Designing a Minibinder for a Bacillota Transcriptional Repressor

A protein surface that offers both an exposed strand and a greasy helix poses a mixed chemical problem. The strand's backbone needs hydrogen-bonding partners, the helix needs nonpolar cover, and the charged and polar groups scattered between them must be matched or left in water. The target here, a transcriptional repressor from Bacillota, presents such a site, and the binder is a minibinder of 80 residues. Everything reported below, structures and outcomes alike, was computed: a structure prediction model's own scoring of the interface, not a laboratory measurement, decided how each candidate fared.

The target sequence: MKSNSSRTLLEKAGLKYSRQREALLDILKEQSTPITIEQLDDITKQNKLSINLSTIYRILDAFLKHDMIEKAFNVPSQSYVIELKHSHHRHFLICLDCQKMIPINHCPMHDIIDQIEKEQDFHVSAHQLEIHGYCSDCIKNH

The starting binder sequence: GRDTVTVRVRREPGKLTVEVTYIYEGPPSLRSRSGRPPSVRQRMELTYRASDADVARVAARIARHPARFARRLFRRMARR

This is the structural model for those sequences.
Amino acid sequence: MKSNSSRTLLEKAGLKYSRQREALLDILKEQSTPITIEQLDDITKQNKLSINLSTIYRILDAFLKHDMIEKAFNVPSQSYVIELKHSHHRHFLICLDCQKMIPINHCPMHDIIDQIEKEQDFHVSAHQLEIHGYCSDCIKNH
Amino acid sequence: GRDTVTVRVRREPGKLTVEVTYIYEGPPSLRSRSGRPPSVRQRMELTYRASDADVARVAARIARHPARFARRLFRRMARR
């Protein structure tokens, strides 16, 4: 149920620990949708964290450079939104006939990655899973 | 079906990087109109940080049986 700790995320990304980096990651982990930098700043103030806006930008830049977060422009709000780049990617089965993308709710690679890192001296720095097959509608043709 | 395993090893002072790719392609009878078979592609990049001597030892062990190393990693996924 719980994701890796923020300290572990920093370590895996090759970033030095800081209390402010941990605090921002903790906030980002709790968001169900991408948020703006303004929303992140507001949350730090609500949580009574002493992190000024320039520090937030500097920390987020480090997270971007180390591939920990994604940044996209949100047209409705006319602002950039950010979200954690999750250790498990959202994986899809792609139908070879109709090209429908069917989400896979549980990534089987995450359990194995955790086991490798726990039981062996290796760290898993990247992983990909691509599945091409037939959706329930198209399988009837095969 | 047919599977293919690829192992790439890169050695640096104090660091070993191993890229493992596993590709399964389903039988020809299941190919789509474009000729592509069903497939599963899995890729992992592993890093190991240790002394130069330990890096060399682990690299040599993987190089002796690279497909065995890779299939062991991915066999656990396939059993699920």

In the starting model, the binder's third strand, from S39 to T47, paired with the target strand running from H123 to H132. Side chains from the same binder strand reached nonpolar target residues: M44 met M109 and I116, while L46 met F122 and V124. The binder's first helix lay along the target helix containing M109, I112 and I116, and a binder loop, L30 to P38, sat near the target's L96 and Y134. This model was the first template.

The first candidate carried the swap R57K, on the binder's first helix. It was computed to be neutral, so the template stayed as it was. R57 had no steady contact with the target, and neither did K57. Both side chains are long and positively charged, so a small effect is unsurprising.

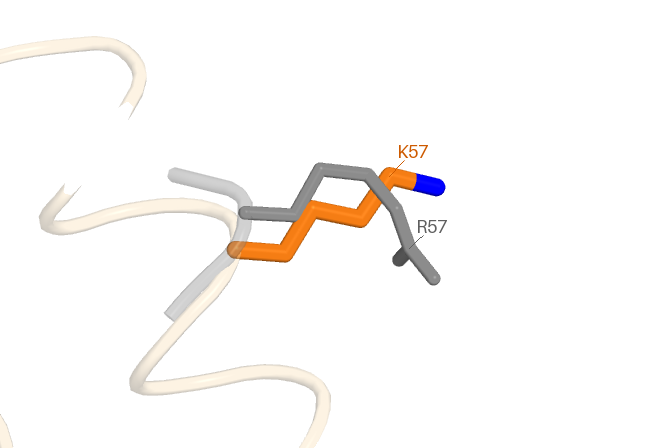
The swap R57K on the binder's first helix, with the old side chain in gray and the new one in orange; no target residue lies close enough to be drawn. Dashes in these pictures mark polar contacts in a single prediction; the description keeps to bonds found in a majority of the models.

The next candidate combined R36E/P38M/R76E, two swaps in the loop and one on the first helix. It was computed to be strongly unfavorable, and the template was kept. In the template, R36 lay against the target's L96, P38 touched L96 and Y134, and R76 met I112 and formed a salt bridge with the target's E119. With the three swaps, the model no longer settled on a dependable placement, so there are no new contacts to compare. R76E would put a negative charge near E119, a likely source of repulsion, but the three effects cannot be separated.

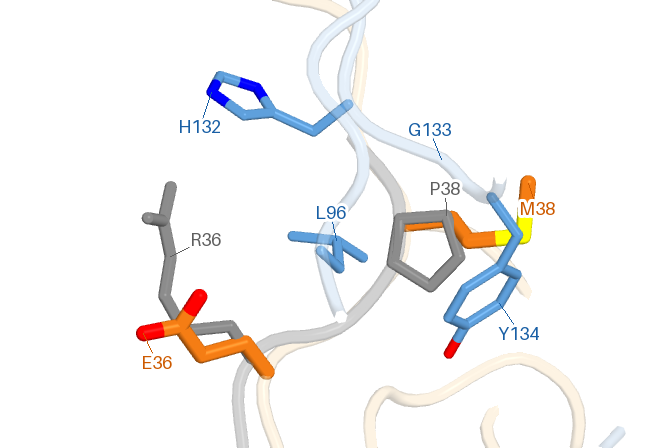
The loop swaps R36E and P38M, near the target's L96, H132, G133 and Y134.

P66L, on the first helix, was then tried alone. It was computed to be favorable and became the new template. P66 had made no steady contact, whereas L66 rested against the target's M109. The likely benefit is a larger nonpolar side chain meeting another nonpolar one. The binder also shifted its position: M44 exchanged M109 and I116 for I113 and V124, and Q42 gained M109, so the swap's local contact may not be the whole explanation.

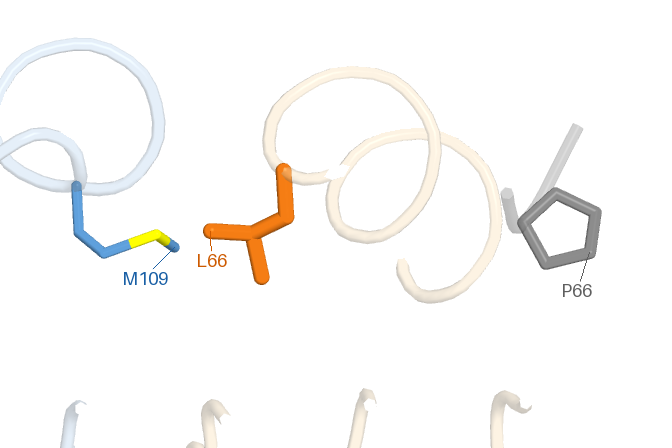
The swap P66L beside the target's M109, with the old binder laid onto the new pose.

To that template, the next candidate added S51K/R61L, the first in a loop and the second on the first helix. The pair was computed to be strongly favorable, and both swaps were carried forward. Position 51 touched nothing on the target before or after. R61 had met I112, hydrogen-bonded to Q115 and formed a salt bridge with E119; L61 kept only the I112 contact. Perhaps an uncharged side chain is easier to bury there, though the pair alone cannot prove it. Elsewhere, Q42 gained a hydrogen bond to the target's H127.

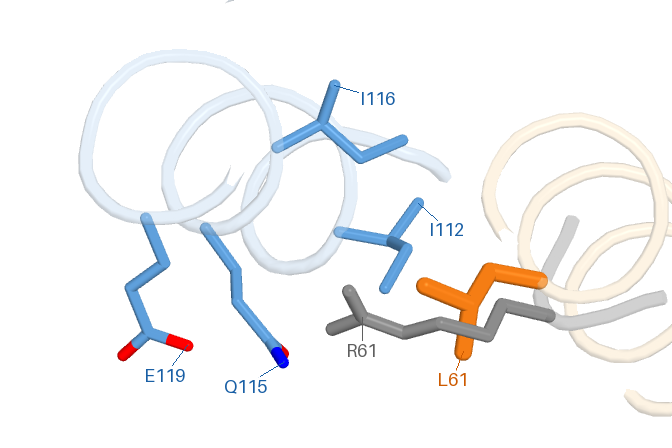
The swap R61L on the binder's first helix, near the target's I112, Q115, I116 and E119.

Q42E/D52S/R57K followed, with one swap on the third strand, one in a loop and one on the first helix. The trio was computed to be favorable, giving another new template. E42 kept Q42's contacts with M109 and H127, including the hydrogen bond to H127, but gave up L129. A negative charge may suit the neighboring histidine. S52, like D52, had no steady contact. K57 now rested on the target's Q120, which R57 had only grazed. R49 also gained hydrogen bonds, one from its side chain to the backbone of E117 and one between its backbone and that of D121. No single swap can claim the gain.

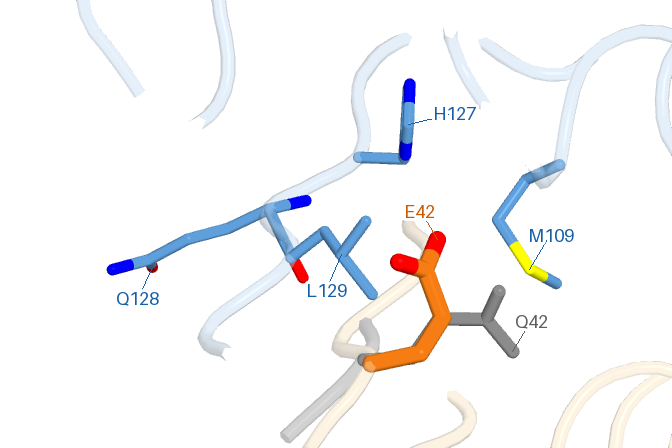
The swap Q42E on the binder's third strand, beside the target's M109, H127, Q128 and L129.

The helix was revisited with L66V. This was computed to be neutral, and the template remained unchanged. V66 still touched M109, which may be why the shorter side chain cost little. R49 lost its bonds to E117 and D121, while V58 gained Q120 and F69 gained M109.

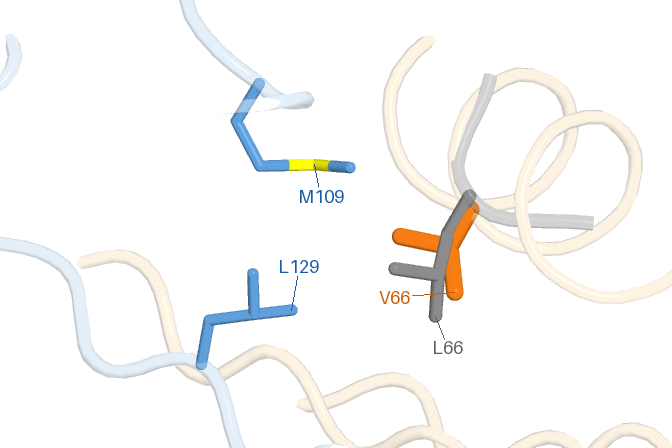
The swap L66V on the binder's first helix, near the target's M109 and L129.

I62V, one turn earlier on the same helix, was also computed to be neutral; the template held. I62 had rested on the target's I116, and V62 made only light contact with I116 and M109. Both side chains are nonpolar, so the change in character was small.

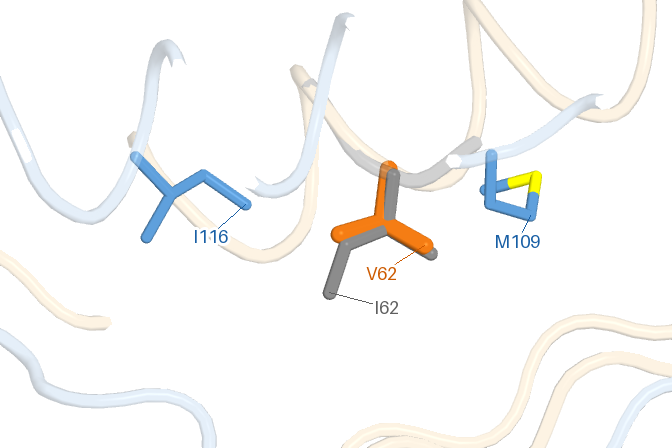
The swap I62V on the binder's first helix, near the target's M109 and I116.

P37R/V58A paired a loop swap with one on the first helix. The candidate was computed to be strongly unfavorable, and the template was retained. P37 had only brushed L96, while V58 had lain against I116 and F122. The model gave no reliable placement for the new version. Alanine is smaller than valine and would probably cover those two target residues less well, but P37R may also have contributed.

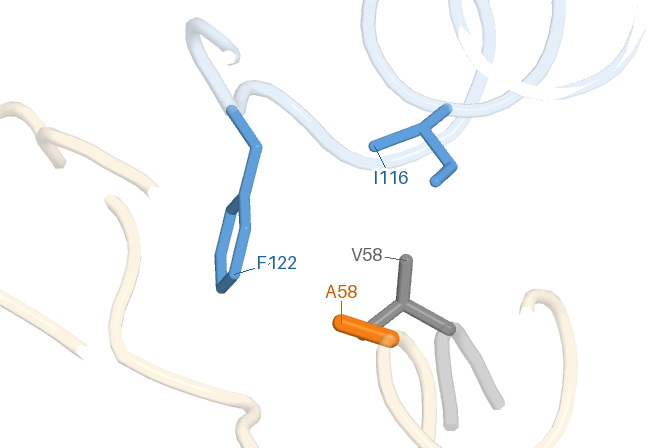
The swap V58A on the binder's first helix, beside the target's I116 and F122.

R41L/M77Y joined a swap on the third strand to one near the end of the binder. It was computed to be strongly unfavorable, so neither swap was kept. R41 had formed a salt bridge with the target's E130 as well as pairing with its backbone. L41 paired with H132 instead, and R43 took over the pairing with E130, so the strands had shifted against each other. Y77 left G133 for L93. Leucine has no charge to offer E130, a plausible part of the loss, although M77Y was not tested separately.

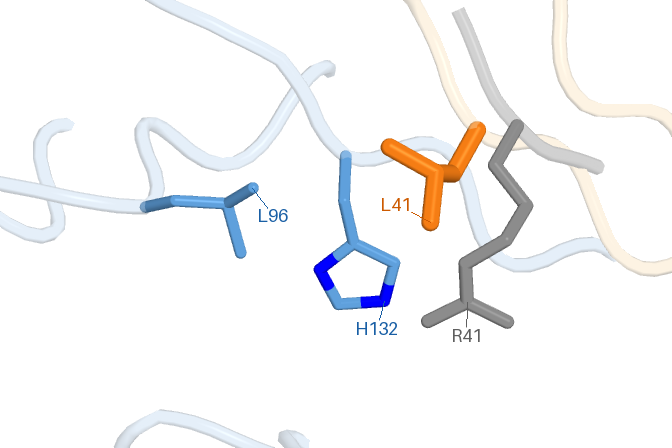
The swap R41L on the binder's third strand, near the target's L96 and H132, with the old binder laid onto the new pose.

L61R restored the starting residue at position 61 within the newer template. It was computed to be unfavorable, and L61 stayed. R61 regained the hydrogen bond to Q115 and the salt bridge with E119, but L61's contact with Q120 disappeared, as did L16's with F122 and R49's bond to E117. This single swap supports the earlier suspicion about position 61: the recovered polar contacts probably did not repay the cost of placing a charged side chain there.

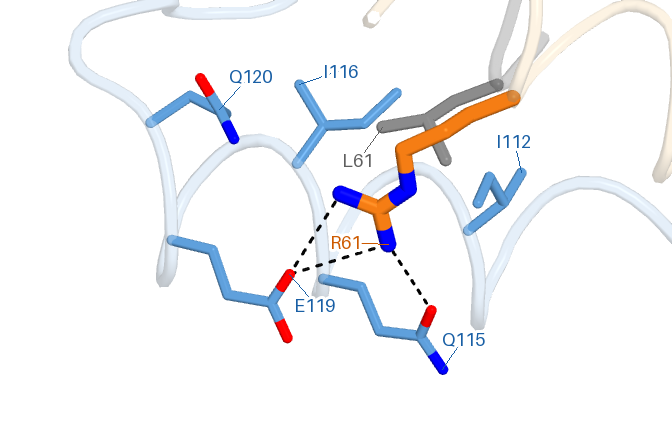
The swap L61R on the binder's first helix, near the target's I112, Q115, I116, E119 and Q120.

P37E/E45S/V55I changed a loop, the third strand and the first helix together. The result was computed to be strongly unfavorable, leaving the template in place. E45 had paired through its backbone with S125 and A126 and rested on A126; P37 and V55 had made only slight contacts, with L96 and F122. No trustworthy placement emerged for the new version, so the contacts cannot say which swap did the harm.

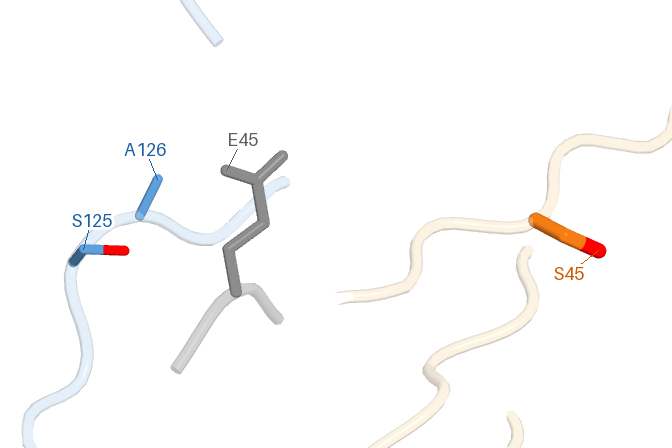
The swap E45S near the target's S125 and A126, with the variant laid onto the earlier design's pose.

S39L, at the start of the third strand, was tested alone. It was computed to be unfavorable and was not carried forward. S39 had paired backbone to backbone with the target's H132. L39 lost that pairing and lay against L96 and Y134 instead, while L30 and S32 lost their backbone hydrogen bonds to Y134. Leucine's bulk probably fits poorly where the strands begin to pair.

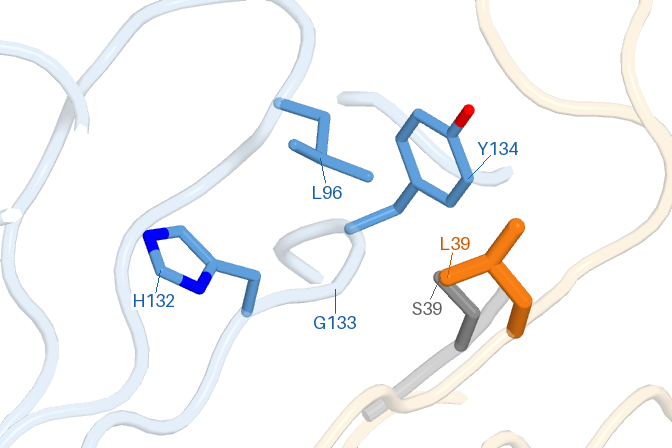
The swap S39L near the target's L96, H132, G133 and Y134, with the old binder laid onto the new pose.

E45T/Y48F placed two swaps on the third strand. It was computed to be strongly unfavorable, and the template stood. T45 preserved the backbone bonds to S125 and A126 but lost the side-chain contact with A126. F48 still met F122, as Y48 had. R41's salt bridge with E130 and R49's bond to E117 also vanished. These losses fit the direction of the result, but do not assign it to either swap.

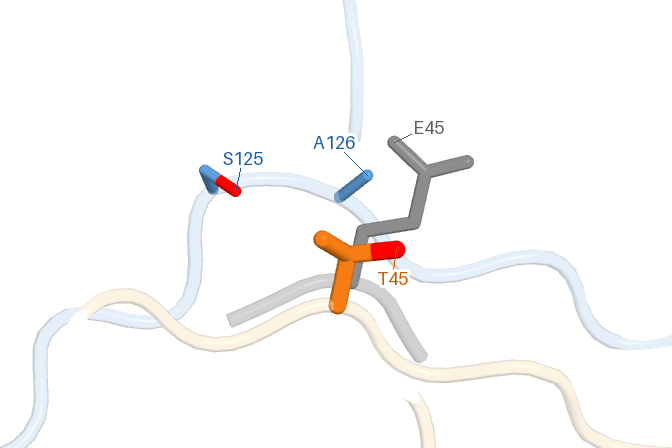
The swap E45T on the binder's third strand, beside the target's S125 and A126.

Y48E/R49L changed the end of that strand and the loop after it. The pair was computed to be neutral, so the template was left alone. E48 continued to touch F122. L49 kept its backbone bond to D121 and its contacts with D121, F122 and H123, losing only the side-chain bond to E117's backbone. The many retained contacts may explain the small effect.

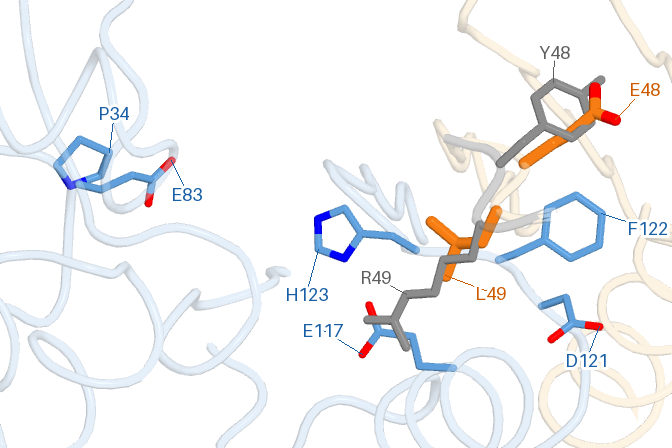
The swaps Y48E and R49L, near the target's E117, D121, F122 and H123.

R31M/R36G/P38S altered three positions in the loop. The candidate was computed to be strongly unfavorable and was set aside. G36 and S38 gained backbone pairing with Y134 and H132, but R36's contact with L96 was gone. The backbone bonds from L30, R31 and S32 to Y134 were lost too. Glycine and serine are small and offer less cover for L96 and Y134, though the share due to each swap is unknown.

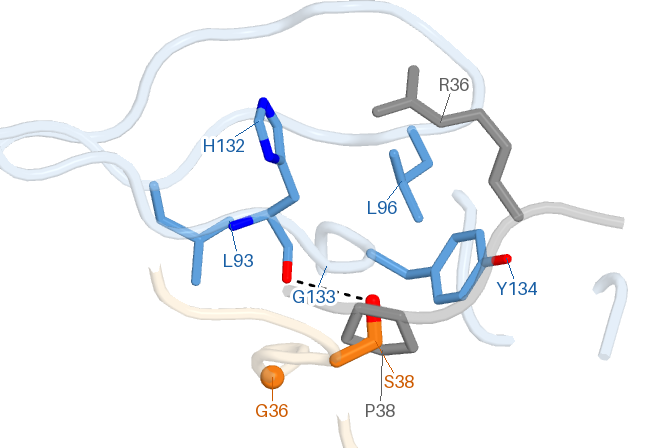
The loop swaps R36G and P38S, near the target's L93, L96, H132, G133 and Y134.

E45H/Y48F returned to the third strand. It was computed to be strongly unfavorable, and the template was again retained. H45 kept all of E45's contacts and added a hydrogen bond to Q128, while F48 sat only loosely near F122 and D121. R41 lost its salt bridge with E130, and L16 lost F122. The local contacts at position 45 do not explain so large a drop.

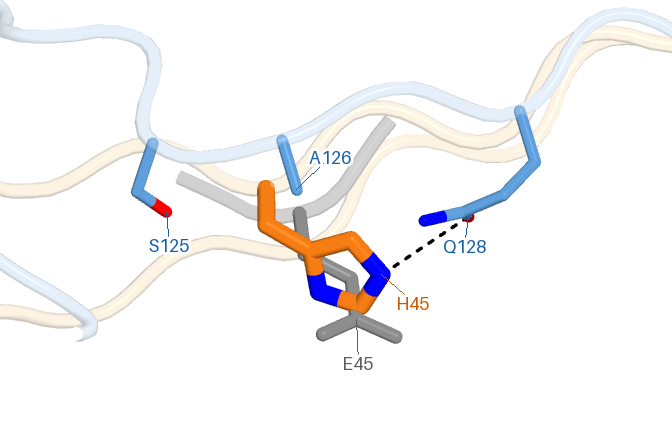
The swap E45H on the binder's third strand, near the target's S125, A126 and Q128.

The overall best was therefore the template formed by Q42E/D52S/R57K on top of P66L and S51K/R61L. It was computed to be strongly favorable relative to the starting design.

The best binder sequence: GRDTVTVRVRREPGKLTVEVTYIYEGPPSLRSRSGRPPSVRERMELTYRAKSADVAKVAALIARHLARFARRLFRRMARR

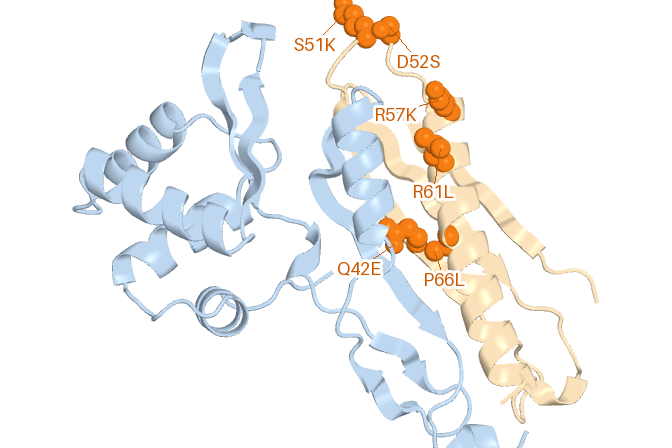
The whole complex, with the target in pale blue, the binder in pale orange and the side chains that differ from the start as orange spheres.

The predictions favor a binder that pairs its third strand with the target's S125 to H132 and keeps a compact residue such as S39 where that pairing begins. Along the strand, E42 suits H127 and R41 suits E130, though both were tested only in company. M44 and L46 supply nonpolar contacts to I113, F122 and V124. E45 is best left alone: every candidate that changed it fared much worse, always with other swaps present. Position 48 is less clear, since Y48F appeared only in losing pairs, yet Y48E with R49L was neutral.

On the first helix, nonpolar side chains are favored at 58, 61, 62 and 66, facing I116, F122, Q120 and M109. Leucine and valine served about equally at 66, as did isoleucine and valine at 62. The clearest warning is against arginine at 61, even when it finds a charged partner. In the loop, the L30 to S32 backbone should stay free to bond with Y134, and R36 and P38 are safer kept near L96, although their swaps were never separated. More broadly, a new polar contact is not enough if it disturbs the strand pairing or the nonpolar cover around it.